# Minibinder edits against a SnoaL-like domain-containing protein

The target is a SnoaL-like domain-containing protein from Actinomycetes.

Target sequence: MDAVMETVAPHAELVSPIVGRMVVRGKPDLRILLAAVYGGLNHVEWTEEIGDGTRRVILGEARIFGVPLNDAMVLDLTADGQIERIRPHLRPWLALTLLFVRLMPMIARHPGVLRRAMRTG

Starting binder: ESLYERYLRREREDPRGSYASEFALEAIAYAINGGDRREKRRLLELFRLSRRRAAAEGDPLIVLALRQAERAFRHYAFHQ

The predicted pose of the binder on its target:
């Protein structure tokens, strides 16, 4: 997790693949979320990177409770190459539902992450 | 339009419960943010309706997701 967080800008955002208006902002909340997400995934593999400059699409594969999960993750980068926005696009929806179930312990321990992510405005 | 009205409409239009995790997450966030008591009671009824429909359709993953989400929702909605 520490190596991943080194590549993340202090003000970085992740747009929820489950609820599009829910956005997790800032390193502390992202650390909690990403630790929970990757803690639930097996055989994570980033298979392809598409694009150049400050926008990249990373194709990834993993398993959750043995079910295949695929990600076409859109990254926006700062000028110096840090991640400032993460927009995961996950399929199939059954695997996405399993990911939601896996995130329930994180929500129970850290309700503030969800509270802050649903801020309007 | 209330959160209940939005997801009741989607429940009627969704043959396989594909909005279940979206509904669950928004409902839990609503409860965490201290939402209206009547709305929370209606959302609880919608959790139960959606879970019964998923069981009738034979969708055990959706039933599991909704059951766990309802537990979390009740905690934040009513066990303050």
């Amino acid at each position: 997790m520490d190596a991943v967080m080194e590549t993340v800008a202090p003000h970085a955002e992740l747009v929820s693949p489950i609820v599009g208006r829910m956005v997790v902002r800032g390193k502390p909340d992202l650390r909690i979320l990403l630790a929970a997400v990757y803690g639930g995934l097996n055989h994570v593999e980033w298979t392809e990177e598409i694009g150049d400059g400050t926008r990249r699409v990373i194709l990834g594969e993993a398993r959750i409770f043995g079910v295949p999960l695929n990600d076409a993750m859109v990254l926006d980068l700062t000028a110096d190459g840090q991640i400032e926005r993460i927009r995961p696009h996950l399929r199939p929806w059954l695997a996405l539902t399993l990911l939601f179930v896996r995130l329930m312990p994180m929500i129970a321990r850290h309700p503030g992450v969800l509270r802050r992510a649903m801020r309007t405005g | 339009e209330s959160l209940y009205e939005r997801y009741l409409r989607r429940e009627r239009e969704d043959p396989r419960g594909s909005y279940a995790s979206e509904f669950a997450l928004e409902a839990i966030a609503y409860a965490i943010n201290g939402g209206d008591r009547r709305e929370k009671r209606r959302l609880l009824e919608l959790f139960r309706l959606s879970r019964r429909r998923a069981a009738a359709e034979g969708d055990p993953l959706i039933v599991l997701a909704l059951r766990q989400a309802e537990r979390a929702f009740r905690h934040y909605a009513f066990h303050q």

All structures and binding outcomes here are computed predictions, and none has been measured.

## Along binder helices 2 and 4

Problem: Binder Glu26, in helix 2, touches target Val19 and forms a salt bridge with target Arg21. Binder Leu61, in helix 4, rests on target Leu94 and Leu98. What do E26Q and L61Y do together?

Solution: Computed binding is about level, so the starting binder remains the working design. Gln26 keeps Val19 and hydrogen-bonds to Arg21, Tyr61 meets the same leucines, and binder Leu64 gains target Val101. Both replacements seem to preserve the old roles, though opposing effects could cancel.

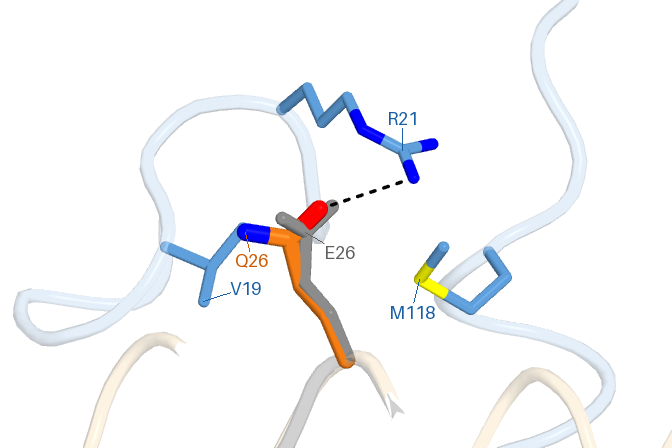
E26Q near target Val19, Arg21 and Met118, with the old side chain gray, the new one orange and target residues blue. The close-ups each come from a single predicted structure, whose polar contacts are dashed; some don't hold up in repeat predictions, and the text doesn't count them.

Problem: Binder Leu25, in helix 2, nestles among target Ile18, Val19, Met22, Phe100 and Leu114. How does L25E fare?

Solution: The variant scores below the working design and is dropped. Its position on the target cannot be predicted reliably. A carboxylate among these nonpolar side chains would probably lose contact with water without finding a compensating partner.

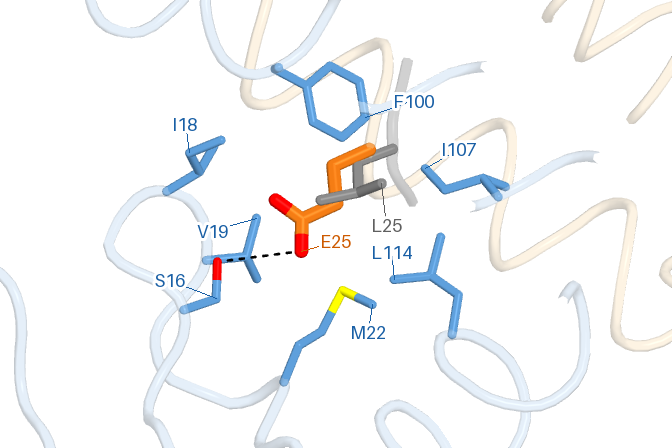
L25E with target Ile18, Val19, Met22, Phe100 and Leu114.

Problem: Binder Tyr76, in helix 4, lies against target Pro111 and hydrogen-bonds to the backbone of target Ile107 and Ala108. What follows from Y76R combined with L25V, in the nonpolar cluster just described?

Solution: Computed binding goes down, and neither edit is kept. No dependable arrangement of the complex emerges. Valine may be too short for the cluster, and arginine lacks the ring that lay on Pro111, but either edit could be responsible.

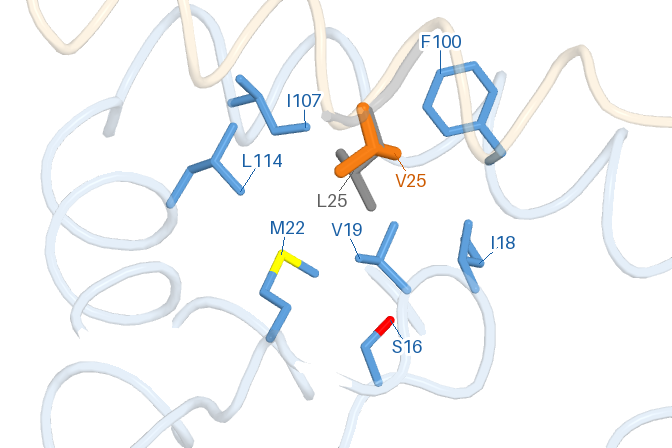
L25V with target Ile18, Val19, Met22, Phe100 and Leu114.

Problem: Binder Glu22, in helix 2, touches target Val19, while binder Leu61 meets target Leu94 and Leu98. What is the effect of E22M with L61R?

Solution: The pair is expected to reduce affinity and is set aside. The binder's placement becomes uncertain. Arginine's charge beside the target leucines is a plausible cause, although the methionine cannot be excluded.

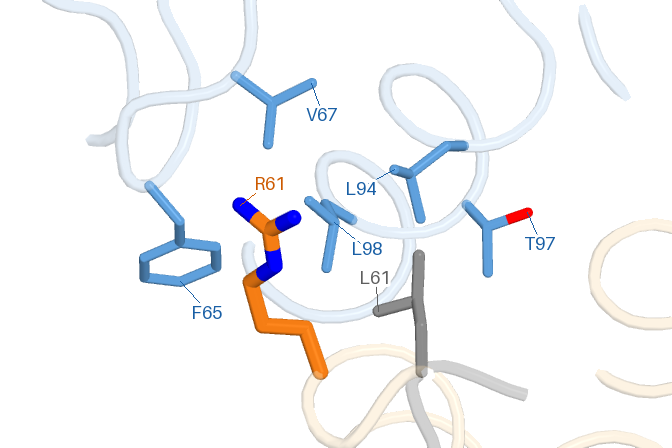
L61R near target Leu94, Thr97 and Leu98.

Problem: Binder Ala24, in helix 2, sits against the ring of target Phe100. What happens with A24D?

Solution: Computed binding goes down, so alanine stays. The prediction does not settle on a bound position. Aspartate probably fits poorly because it brings both extra bulk and a charge up against a nonpolar ring.

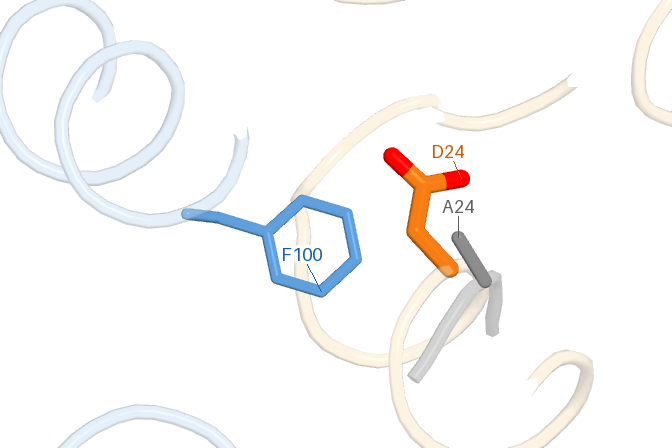
A24D beside target Phe100.

## Binder positions 32 and 61

Problem: Binder Ile32, in helix 2, contacts target Pro111, Leu114 and Arg115. Does I32L make a difference?

Solution: This variant scores above the working design and replaces it. Leu32 retains those neighbors, and its backbone forms a hydrogen bond to Arg115. Leucine branches farther from the backbone than isoleucine and generally suits helices better, which may let this stretch settle more comfortably.

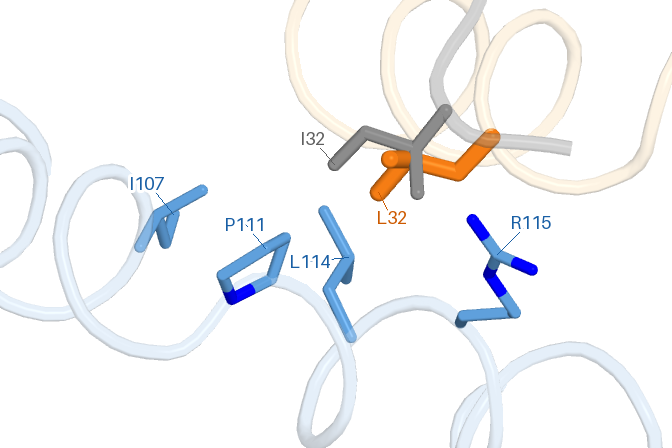
I32L with target Ile107, Pro111, Leu114 and Arg115.

Problem: In the new working design, binder Leu61 touches target Leu94, Thr97 and Leu98. How does the opposite swap, L61I, turn out?

Solution: It is expected to enhance affinity and is carried forward. Ile61 has the same partners, while binder Glu22 gains target Ile18 and binder Ile62 gains Thr97. The altered branching may seat the binder a little differently. Which isomer is preferred apparently depends on the local surface.

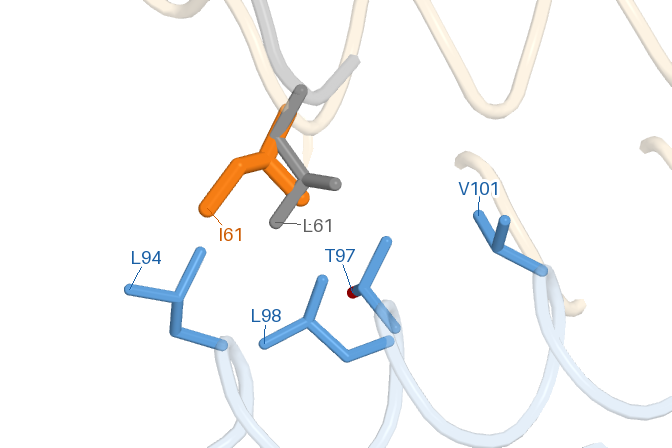
L61I with target Leu94, Thr97, Leu98 and Val101.

Problem: Binder Ile61 now lies across target Leu94, Thr97 and Leu98. What does I61K do?

Solution: Computed binding goes down sharply, and isoleucine stays. Lys61 holds on to Leu98 alone. Binder Ser21 picks up Thr97 and binder Ile62 picks up Leu94, but binder Glu22 and Ala65 lose target Ile18 and Phe100, respectively. A flexible, charged chain seems a poor cover for this largely nonpolar patch, in keeping with the earlier arginine variant.

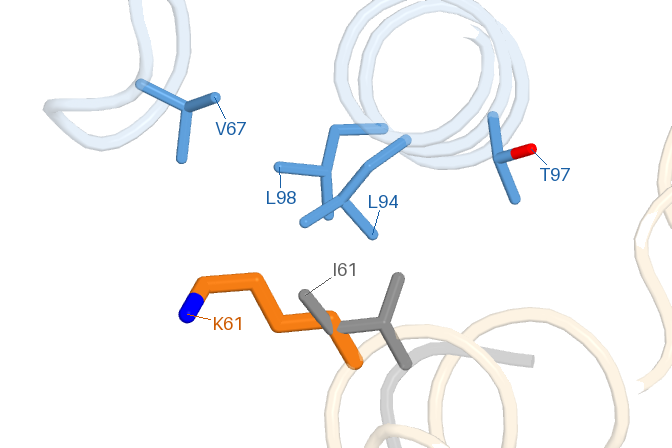
I61K with target Val67, Leu94, Thr97 and Leu98.

## Around binder Ala29 and Ile62

Problem: Binder Ala29, in helix 2, faces target Leu114 and Met118, and binder Ala72, in helix 4, just grazes target Met104. What comes of A29L with A72G?

Solution: The variant scores far below the working design and is discarded. No trustworthy model of the complex results. Leucine may crowd a space that fits alanine, while glycine may loosen helix 4, and the two effects cannot be separated.

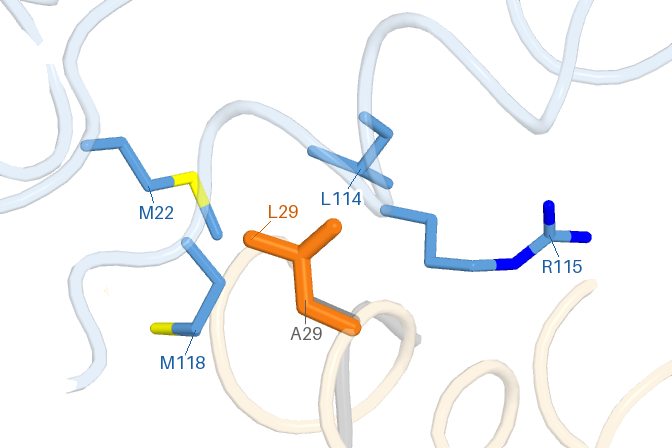
A29L, overlaid on the earlier design's pose, near target Met22, Leu114, Arg115 and Met118.

Problem: Next to the Ala29 site, binder Leu32 contacts target Pro111, Leu114 and Arg115, with a backbone hydrogen bond to Arg115. How do A29W and L32V fare together?

Solution: They are expected to reduce affinity greatly, so the working design stands. Where the binder would sit is unclear. Tryptophan could be too bulky against target Leu114 and Met118, and valine could fall short of the surface leucine covered.

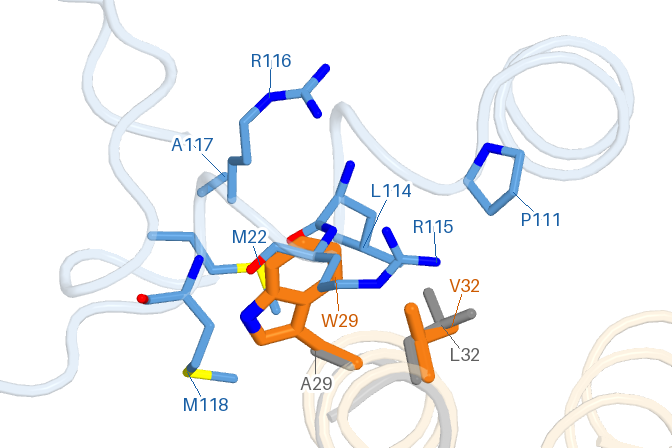
L32V and A29W, overlaid on the earlier design's pose, near target Pro111, Leu114, Arg115 and Met118.

Problem: Binder Ile62, in helix 4, rests against target Trp93 and Thr97. What is the result of I62L?

Solution: Computed binding goes down, and the edit is not adopted. Leu62 loses Trp93 and only brushes Thr97. Elsewhere, binder Glu26 gains target Met118 while binder Leu25 loses target Leu114. With its present neighbors, leucine appears to cover the tryptophan less well than isoleucine does.

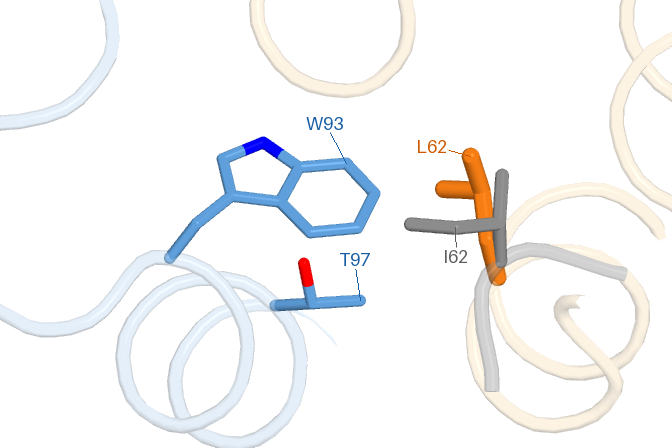
I62L beside target Trp93 and Thr97.

Problem: Binder Glu22 touches target Ile18 and Val19, and binder Ala29 touches target Leu114 and Met118. What do E22V and A29I bring?

Solution: This variant scores far below the working design and is left behind. Its binding geometry is unresolved. Both new residues branch close to the backbone, which helices tend to disfavor. Every enlargement of Ala29 has accompanied a large predicted loss, suggesting limited room, but each came with another edit.

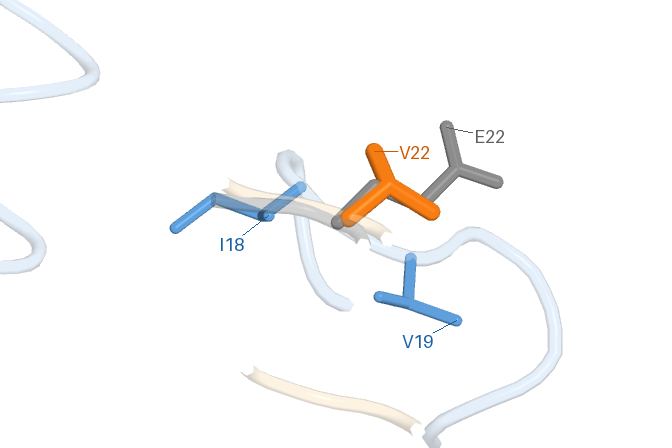
E22V, overlaid on the earlier design's pose, beside target Ile18 and Val19.

## Facing target Trp93, Thr97 and Phe100

Problem: Binder Ser21, in helix 2, touches target Phe100, and binder Ile62 meets target Trp93 and Thr97. What happens when S21L accompanies I62L?

Solution: Computed binding goes up, and both edits enter the working design. Leu21 spans Trp93, Thr97 and Phe100, and Leu62 now touches both Trp93 and Thr97. Binder Asp59 hydrogen-bonds to Trp93 and binder Leu64 gains target Val101, although binder Glu22 and Leu25 lose target Ile18 and Leu114, respectively.

Since I62L alone scored below the same design, the gain depends on S21L. Leucine probably fills space that serine left open, and may also help seat Leu62.

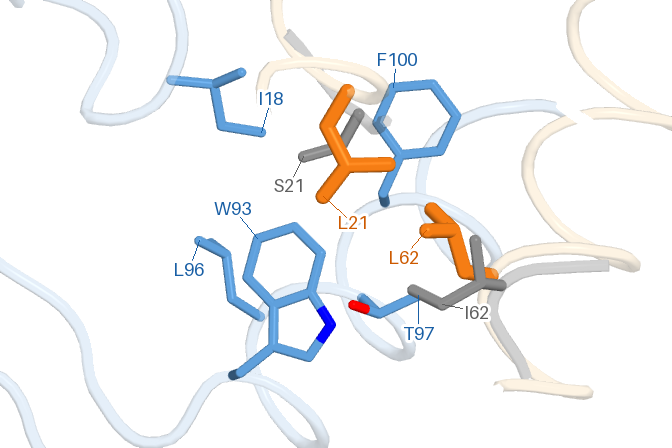
S21L and I62L with target Trp93, Leu96, Thr97 and Phe100.

Problem: With binder Leu21 lying between target Trp93, Thr97 and Phe100, how does L21F compare?

Solution: The edit is expected to reduce affinity substantially, so leucine is retained. Phe21 has the same partners, but binder Leu62 loses Thr97, and binder Arg6 is no longer close to the like charge of target Arg21. These shifts hardly explain so large a drop. The rigid ring may simply be the wrong shape for the space.

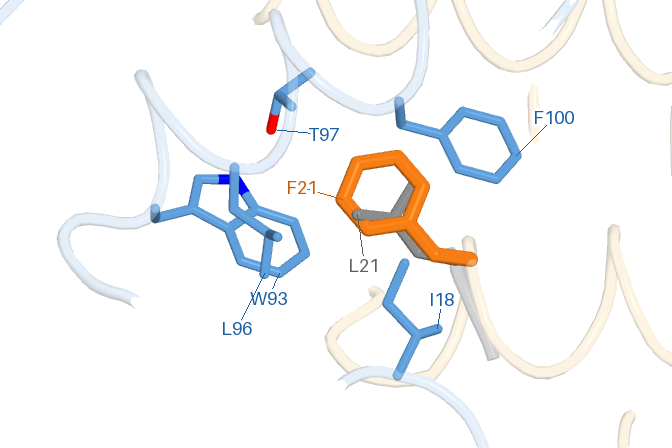
L21F with target Ile18, Trp93, Leu96, Thr97 and Phe100.

Problem: Binder Leu21 touches target Trp93, Thr97 and Phe100, and binder Ile61 touches target Leu94, Thr97 and Leu98. What if L21S and I61L restore the starting residues?

Solution: Computed binding goes down steeply, and neither reversal is kept. The complex can no longer be modelled with confidence. The loss fits the earlier preferences for Leu21 and Ile61, though their shares here are unknown.

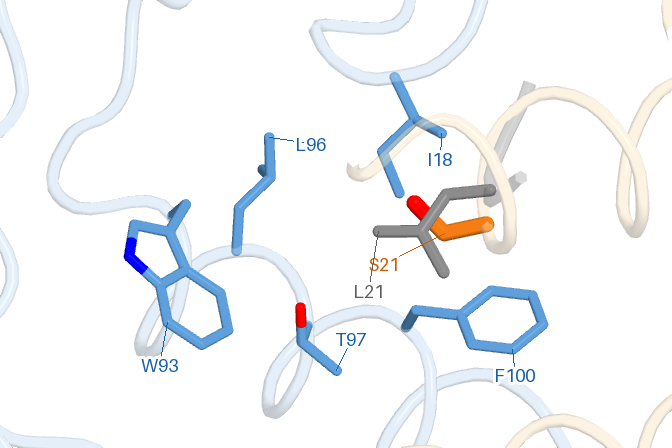
L21S with target Ile18, Trp93, Leu96, Thr97 and Phe100.

## Binder helices 1 and 3

Problem: Binder Glu11, in helix 1, and Glu45, in helix 3, make no consistent contact with the target. What is the effect of E11L with E45R?

Solution: The variant scores above the working design and takes its place. Neither new residue makes steady contact either. Binder Arg6 is no longer near target Arg21, and binder Ser18 and Leu25 lose target Trp93 and Met22, respectively. The contacts do not explain the gain, since the same separation of arginines accompanied the L21F loss. A change in the binder's own stability or overall charge is possible.

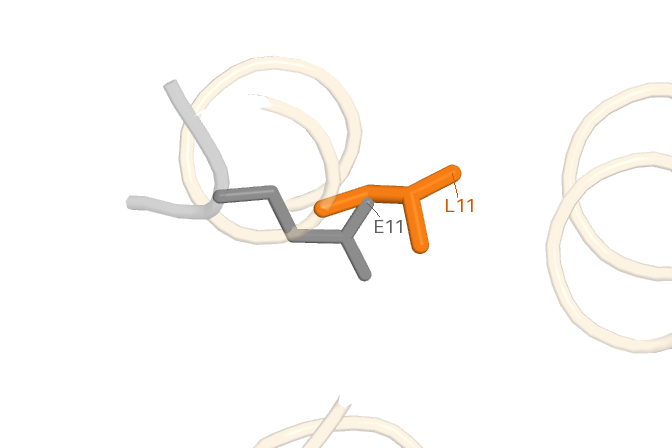
E11L, with no target residue close enough to be drawn.

## The interface as a whole

The best design overall carries E11L, S21L, I32L, E45R, L61I and I62L. It scores far above the starting binder, and its interface is predicted with confidence.

Final binder: ESLYERYLRRLREDPRGSYALEFALEAIAYALNGGDRREKRRLLRLFRLSRRRAAAEGDPILVLALRQAERAFRHYAFHQ

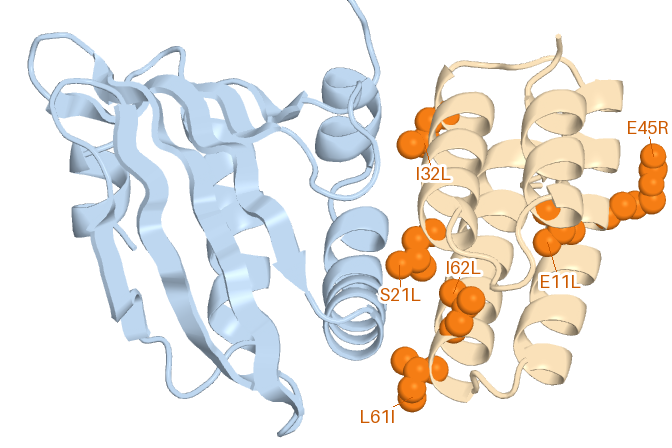
The final complex, with the target pale blue, the binder pale orange and side chains that differ from the start as orange spheres.

The predictions favor a mostly nonpolar face built from binder helices 2 and 4. On helix 2, they favor leucine at 21 against target Trp93, Thr97 and Phe100, at 25 against target Ile18, Val19 and Phe100, and at 32 against target Pro111, Leu114 and Arg115. Alanine appears to suit position 24, beside target Phe100, and position 29, beside target Met118. Binder Ile28, never varied, covers target Met104 and Leu114.

On helix 4, the predictions favor isoleucine at 61 over target Leu94, Thr97 and Leu98. Position 62 takes an aliphatic side chain against target Trp93 and Thr97, with leucine supported only alongside binder Leu21.

Polar links complete the modelled interface: binder Glu26 to target Arg21, binder Asp59 to target Trp93, and binder Tyr76 to the backbone of target Ala108. None was tested in isolation.

The predictions argue against acidic residues at binder positions 24 and 25, positive charge at 61 and phenylalanine at 21, and more tentatively against anything bulky at 29. They favor nonpolar side chains matched to each space in both size and shape.